# Fitting a nanobody to a STAS/SEC14 domain protein

A tryptophan stands out from a largely helical patch on the target, a STAS/SEC14 domain-containing protein from Alphaproteobacteria. The binder is a nanobody, and each chain is numbered sequentially, without an antibody scheme. Every structure and every verdict on binding here comes from computation, not experiment.

Target sequence: MIEILPAPDHVVAMRLAGVLSEADYGRAIAETEAKLQRHDRVGAYVDMTDFDDMTAEAAARYASFSREKMGQAGRFPRKAVITDKQWLRVLIDAIDPLVPEVEARAFTSSERDEAMAWASEVASA

Starting nanobody: QLQLVESGGGLVQAGGSMRLSCAASRNILNLVLGWHRQAPGKQRELVAKIYFVLTDYADSVKGRFTISRDNTKNTVYLQMNSLKVEDTAVYYCAALEPREIQYYWGQGTQVTVSS

Computed backbone of the complex, before any changes:
């Protein structure tokens, strides 16, 4: 399940819970695209504290969307990921160098306010 | 358990091309996959990394090497073009299973570039 969270207009905020399906990603993509139409740079705040997994179809949709948006990575300068799970922190650290235009950072569940503040500080050119 | 088996290594002339393959014993979709190499007397270094469609390369191989994957065959590839003598090394396939925080390595395949 993906829930859109309240956030500043230049931040896309969502909570990922349980096992994500392909349909879950459809809503997240639509919200993200709407904010990109209004802002040159958008921060990302992704709460994964209740995230378990994703389906093969959801993984395929994520891969397809990532391919489509690779040329626009600089429009997401900061991505805050909220998790208490060490395996997600390890994954974030392992993949962060693959997209140098995006600074991805893990925050604990006790650091949600810090995470939102950090994700909102998108650089103006 | 994940087993990784490299193939495709051997002897090649400088300026030539070679493709390495790494067959995985199970699904690779969610794994962080890569190639490392170790030249004689040197430390093992990262050559290329792939996660889904995202890739990165060591500066020494950018523009010459390409990592790719075929999820239906559970295989990751390293296409090596414009090979140089300094590319001579044992090449290792590597995977991170993030859910278990587990790293896996192949046994390696020798690549020798002659002048």
């Amino acid at each position: 399940m993906i829930e859109i969270l309240p956030a500043p207009d230049h931040v896309v905020a969502m909570r990922l819970a349980g096992v994500l399906s392909e349909a879950d990603y459809g809503r997240a993509i639509a919200e993200t695209e709407a904010k990109l139409q209004r802002h040159d740079r958008v921060g990302a705040y992704v709460d994964m504290t209740d995230f378990d997994d994703m389906t093969a179809e959801a993984a395929a949709r994520y891969a397809s969307f990532s391919r489509e948006k690779m040329g626009q990575a600089g429009r997401f300068p900061r991505k805050a990921v909220i998790t208490d799970k060490q395996w997600l922190r390890v994954l974030i650290d392992a993949i962060d160098p693959l997209v140098p235009e995006v600074e991805a950072r893990a925050f604990t569940s006790s650091e949600r306010d810090e995470a939102m503040a950090w994700a909102s500080e998108v650089a103006s050119a | 358990q994940l087993q990784l088996v490299e193939s495709g290594g051997g002897l090649v002339q400088a300026g030539g091309s070679m493709r390495l393959s790494c067959a995985a014993s199970r699904n690779i979709l969610n794994l962080v996959l890569g190639w490392h190499r170790q030249a004689p007397g040197k430390q093992r270094e990262l050559v290329a990394k792939i996660y889904f469609v995202l890739t990165d390369y060591a500066d020494s191989v950018k523009g010459r090497f390409t990592i790719s994957r075929d999820n239906t065959k559970n295989t990751v590839y390293l296409q090596m073009n414009s090979l140089k003598v300094e590319d001579t090394a044992v090449y290792y396939c590597a995977a991170l299973e993030p859910r278990e925080i587990q790293y896996y390595w192949g046994q390696g395949t020798q690549v020798t570039v002659s002048s």

All three of the nanobody's binding loops meet the target: CDR1 at Ala59, CDR2 around Tyr62 and Leu98, and CDR3 around Asp53 and that tryptophan, Trp87. Substituted residues always belong to the binder. Each mutant is built from and compared with the working design, the best so far.

## Arginine, tryptophan and valine in place of Tyr51, Leu54 and Ile101

What happens when CDR2 and CDR3 change together?

The mutant ranks far lower, with no reliable pose. The original side chains cover nonpolar target residues, including Leu91, Leu98 and Trp87, but no single substitution can be blamed.

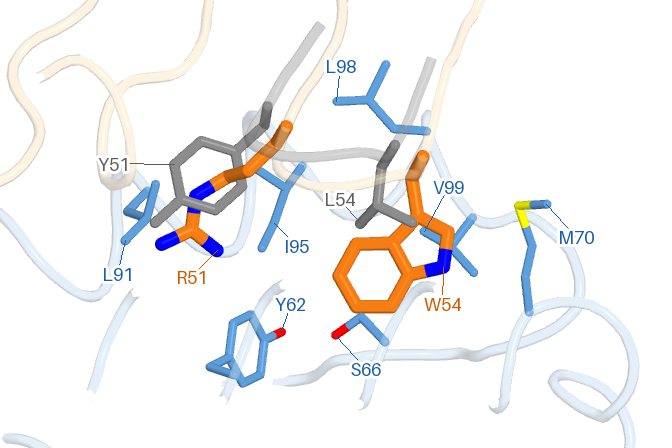
Arginine and tryptophan in place of Tyr51 and Leu54, with old side chains gray, new ones orange and target residues, including Leu91 and Leu98, blue. Each close-up shows one of several predicted models, with close polar atoms joined by dashes; some don't hold up in repeat predictions, and the text doesn't count them.

## Phenylalanine, glutamine and leucine in place of Leu54, Thr55 and Asp56

How does this stretch of CDR2 respond?

Predicted affinity rises, and this becomes the working design. Phe54 keeps leucine's contacts with target Leu98 and Val99 and adds Ser66. Gln55, like threonine, only grazes target Leu98, while Leu56 brushes Pro97 and Leu98 where aspartate pressed against Leu98. A less polar surface may suit this patch, though the mutant cannot apportion credit.

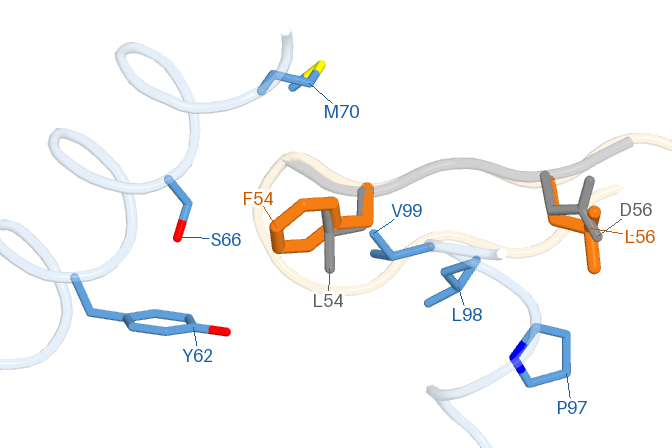
Phenylalanine and leucine in place of Leu54 and Asp56, with target Ser66, Pro97, Leu98 and Val99.

## Valine in place of Phe52 and Leu56, leucine in place of Pro98

Can these nonpolar residues be exchanged for others?

The combination is predicted to be severely damaging, and its placement is uncertain. Losing Phe52's ring against target Ala59 and Tyr62, or Pro98's rigidity beside target Leu91, could contribute.

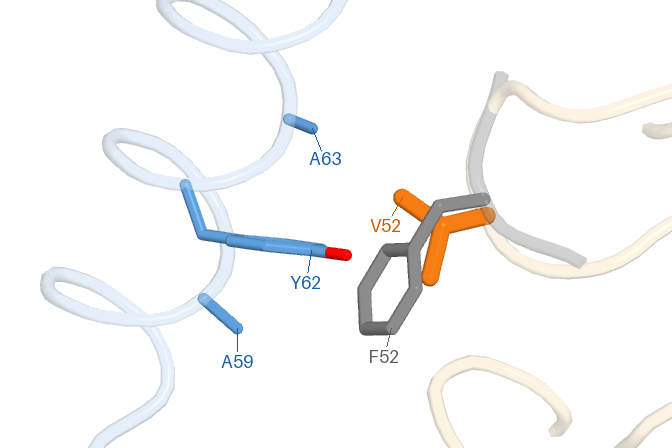
Valine in place of Phe52, overlaid on the earlier pose, with target Ala59, Tyr62 and Ala63.

## Tyrosine in place of Lys49 and Phe52, isoleucine in place of Leu96

What do two tyrosines and an isoleucine bring?

Predicted affinity falls sharply, and no dependable complex emerges. In the working design, Lys49 hydrogen-bonds to the backbone of target Ala94, while Phe52 and Leu96 meet target Tyr62 and Val90 respectively. Disturbing any of these might matter.

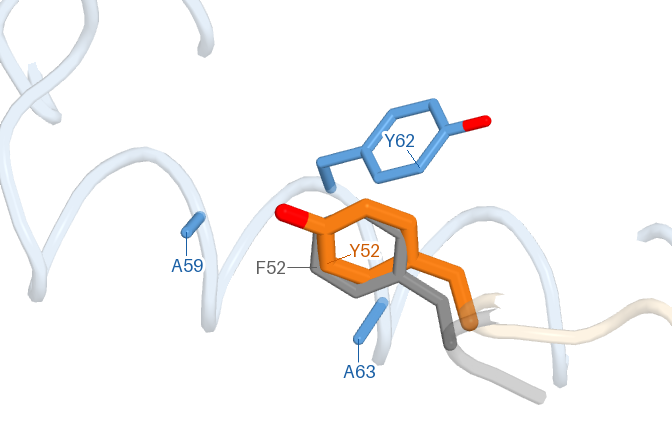
Tyrosine in place of Phe52, overlaid on the earlier pose, with target Ala59 and Tyr62.

## Valine in place of Pro98

What if only this CDR3 proline changes?

The design ranks far lower. Valine retains target Leu91 and adds Trp87, so contacts do not explain the drop. Proline's ring restricts the backbone and may hold the loop in shape.

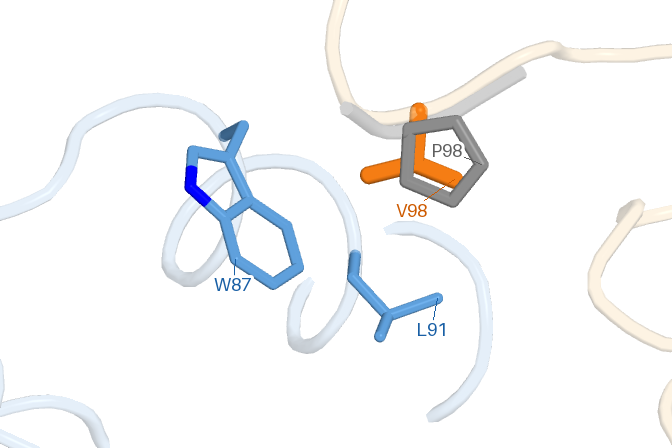
Valine in place of Pro98, with target Trp87 and Leu91.

## Phenylalanine in place of Leu56

Does a ring suit this CDR2 position?

It is predicted to weaken binding. Phenylalanine lies against target Pro97 and Leu98, which leucine only brushes. The fuller contact leaves the loss unexplained.

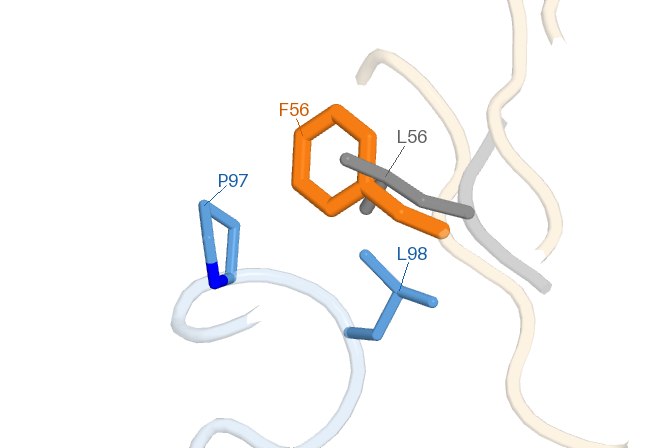
Phenylalanine in place of Leu56, with target Pro97 and Leu98.

## Alanine in place of Phe54

How does a small side chain fare here?

Predicted affinity falls. Alanine keeps target Leu98 but loses Ser66 and Val99, suggesting that the ring's reach is useful.

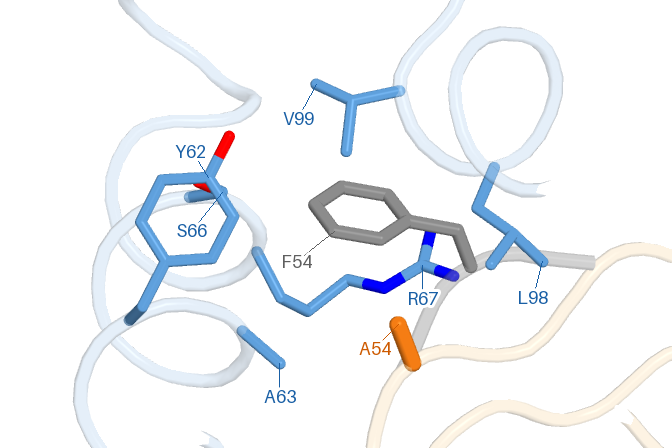
Alanine in place of Phe54, with target Ser66, Leu98 and Val99.

## Phenylalanine in place of Asn30

What follows when a polar CDR1 residue turns aromatic?

The substitution is predicted to be highly advantageous and joins the working design. Asparagine only skims target Asp53 and Ala59, whereas phenylalanine settles against Met54 and Ala59. The binder's Leu29 also gains target Ala56. The ring probably covers nonpolar surface that the small amide leaves exposed.

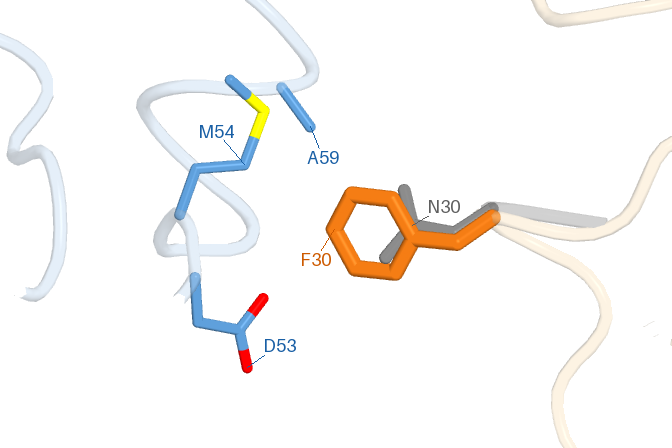
Phenylalanine in place of Asn30, with target Asp53, Met54 and Ala59.

## Leucine in place of Val53

What does an extra carbon do in CDR2?

The mutant ranks lower. Valine meets target Ala63, Ser66, Arg67 and Met70, while leucine keeps only Ala63 and Arg67. The binder's Phe52 and Phe54 gain other partners but both lose target Tyr62, and its Leu29 loses target Ala59. The longer side chain seems to shift the surrounding fit.

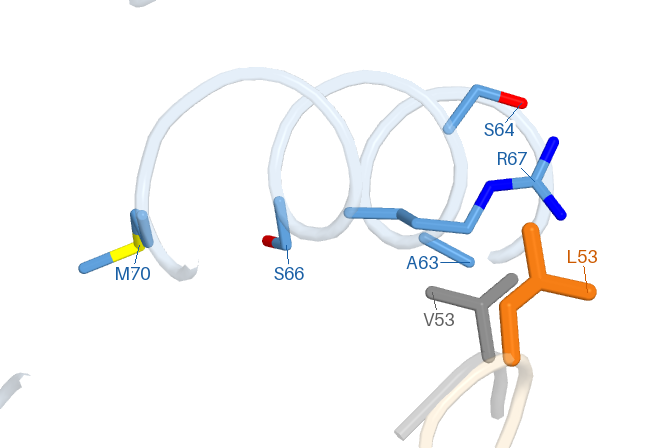
Leucine in place of Val53, with target Ala63, Ser66, Arg67 and Met70.

## Tryptophan in place of Tyr51

How does a larger ring compare at this CDR2 site?

It is predicted to be tolerated, ranking about the same, so tyrosine stays. Both rings rest on target Leu91 and Ile95. Tryptophan also reaches Tyr62, without evident benefit.

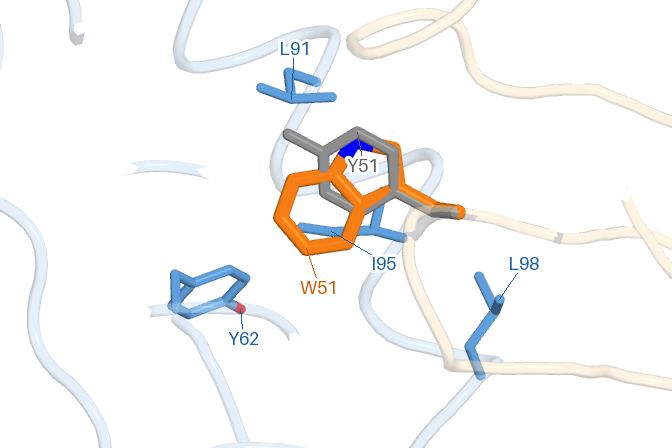
Tryptophan in place of Tyr51, with target Tyr62, Leu91 and Ile95.

## Aspartate in place of Phe30

What does a negative charge do here?

Predicted affinity falls steeply. Aspartate makes no lasting contact where the ring met target Met54 and Ala59, and the binder's Leu29 loses target Ala56 and Ala59. Lost nonpolar packing is a likely cause, perhaps compounded by repulsion from target Asp53.

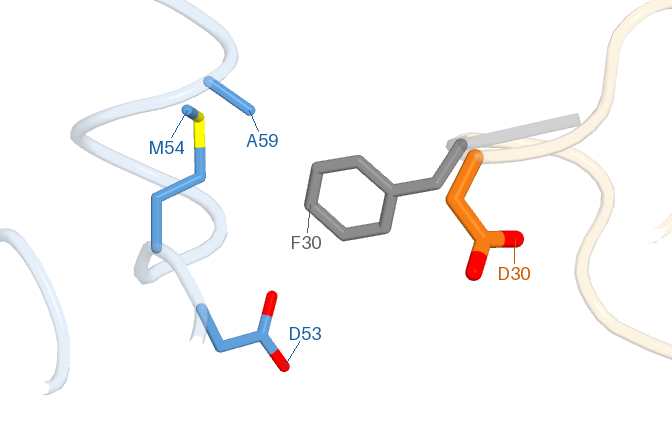
Aspartate in place of Phe30, with target Asp53, Met54 and Ala59.

## Methionine in place of Leu29

Does a more flexible CDR1 side chain make a difference?

The ranking is essentially unchanged, and leucine remains. Methionine holds target Ala56 but gives up Ala59, a contact that appears dispensable here.

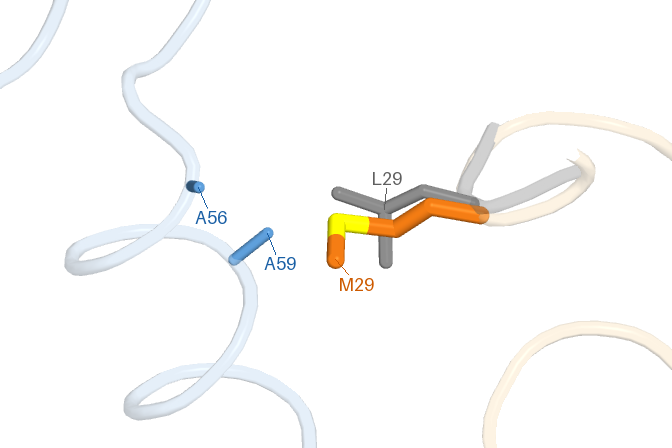
Methionine in place of Leu29, with target Ala56 and Ala59.

## Leucine in place of Phe54

What if the original CDR2 leucine returns?

The reversal is predicted to weaken binding. Phenylalanine now spans target Tyr62, Ser66, Leu98 and Val99, while leucine reaches only the last two. The binder's Val53 also loses target Met70. This isolated change supports a role for Phe54 in the earlier CDR2 gain.

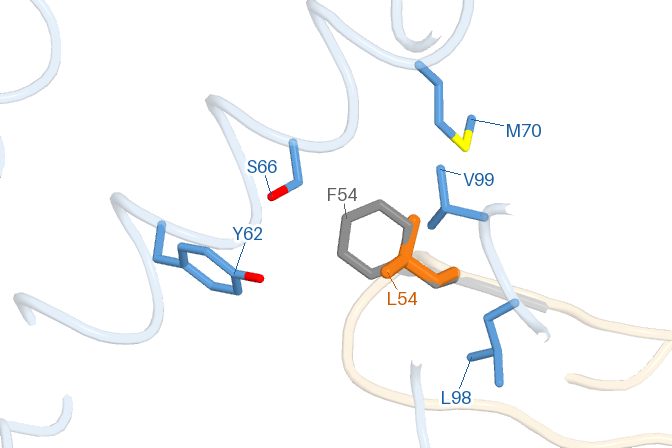
Leucine in place of Phe54, with target Tyr62, Ser66, Leu98 and Val99.

## Asparagine, valine and histidine in place of Phe30, Pro98 and Arg99

How do these CDR1 and CDR3 substitutions combine?

They rank far lower and yield no trustworthy pose. Arg99 ordinarily forms a salt bridge with target Asp53, hydrogen-bonds to Asp52's backbone and lies against Trp87. The shorter, mostly neutral histidine may not manage this, but Asn30 and Val98 are each already unfavorable, so its share is unknown.

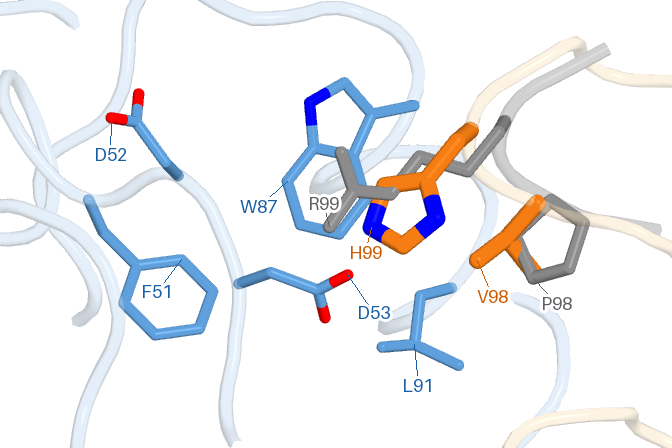
Valine and histidine in place of Pro98 and Arg99, with target Asp52, Asp53, Trp87 and Leu91.

## Alanine in place of Gln55

Does trimming this CDR2 side chain matter?

Predicted affinity holds about level, and glutamine is kept. Either residue only grazes target Leu98, which fits a minor role. The binder's Phe54 loses target Tyr62 at no apparent cost.

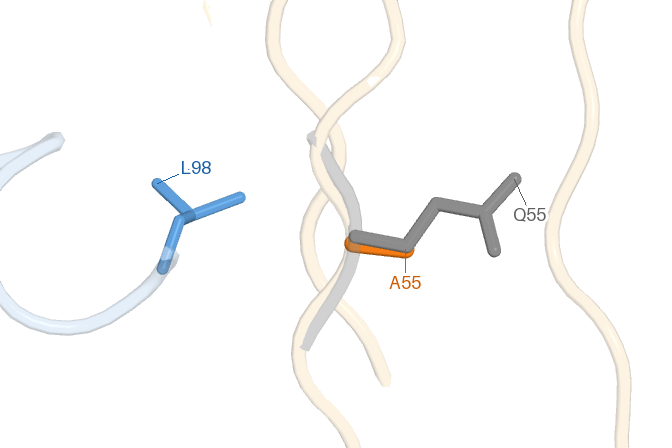
Alanine in place of Gln55, with target Leu98.

## Glutamate in place of Leu96 and Pro98, methionine in place of Arg99

How does a more acidic CDR3 fare?

The change is predicted to be very damaging, and the binder cannot be placed with confidence. Charges replace residues beside the target's nonpolar Val90, Leu91 and Ala94, and methionine cannot form arginine's salt bridge with target Asp53. Either effect, or the missing proline, could be responsible.

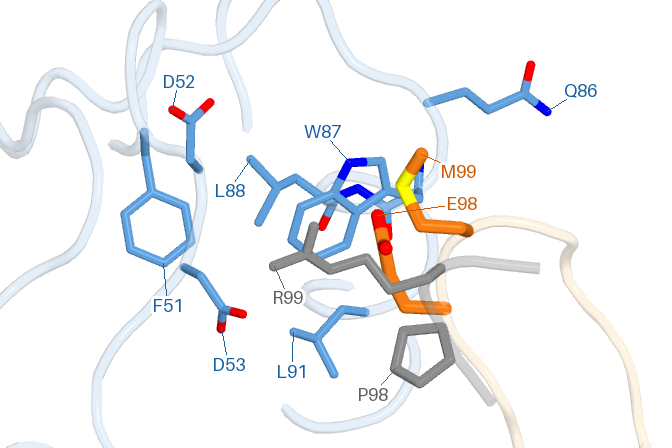
Glutamate and methionine in place of Pro98 and Arg99, overlaid on the earlier pose, with target Asp53, Trp87 and Leu91.

## Isoleucine in place of Phe52

Can a branched side chain stand in for this CDR2 ring?

The mutant ranks lower. Isoleucine keeps target Tyr62 but trades Ala59 for Ala63, and the binder's Val53 loses target Ser66 and Met70. Phenylalanine's shape may help seat its neighbor.

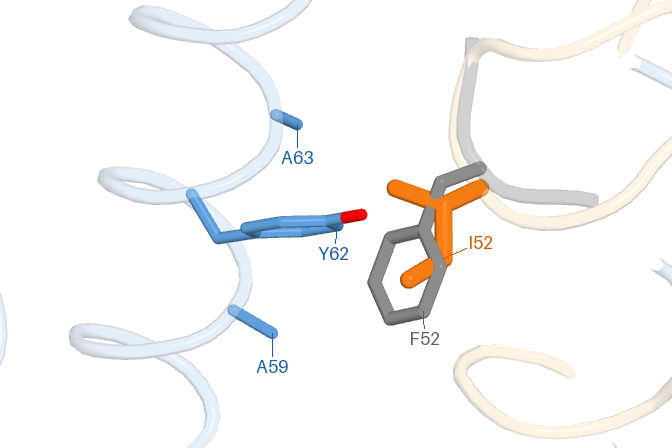
Isoleucine in place of Phe52, with target Ala59, Tyr62 and Ala63.

## Which design ranks highest?

The best carries phenylalanine in place of both Asn30 and Leu54, glutamine in place of Thr55 and leucine in place of Asp56. It ranks far higher than the start, with a confidently predicted interface.

Final nanobody: QLQLVESGGGLVQAGGSMRLSCAASRNILFLVLGWHRQAPGKQRELVAKIYFVFQLYADSVKGRFTISRDNTKNTVYLQMNSLKVEDTAVYYCAALEPREIQYYWGQGTQVTVSS

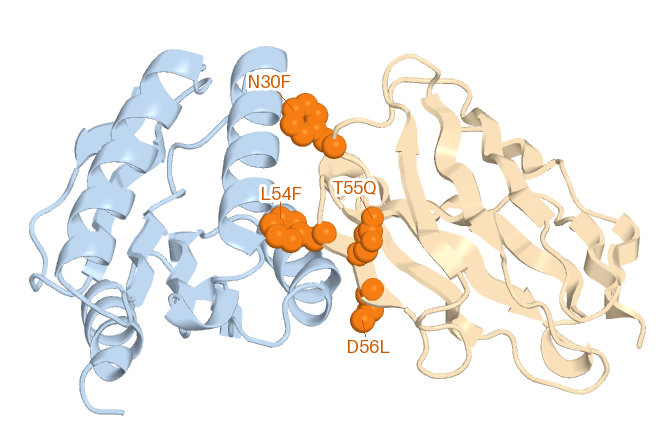
The final complex, with the target pale blue, the binder pale orange and side chains that differ from the start as orange spheres.

## What does this target want from a binder?

The predictions favor a closely fitted, largely nonpolar surface. The clearest preferences are for phenylalanine at binder position 30, against target Met54 and Ala59, and at 54, reaching from target Ser66 to Leu98 and Val99. They also favor the binder's Phe52, compact Val53 and rigid Pro98, while position 51 accepts tyrosine or tryptophan, 29 leucine or methionine, and 55 glutamine or alanine.

The binder's Lys49 and Arg99 supply the modelled polar links and its Ile101 covers target Trp87, though none is tested alone.

The predictions argue against aspartate or asparagine at 30, smaller side chains at 54, isoleucine at 52, leucine at 53, phenylalanine at 56 and valine at 98. The last two show that added contact need not raise predicted affinity.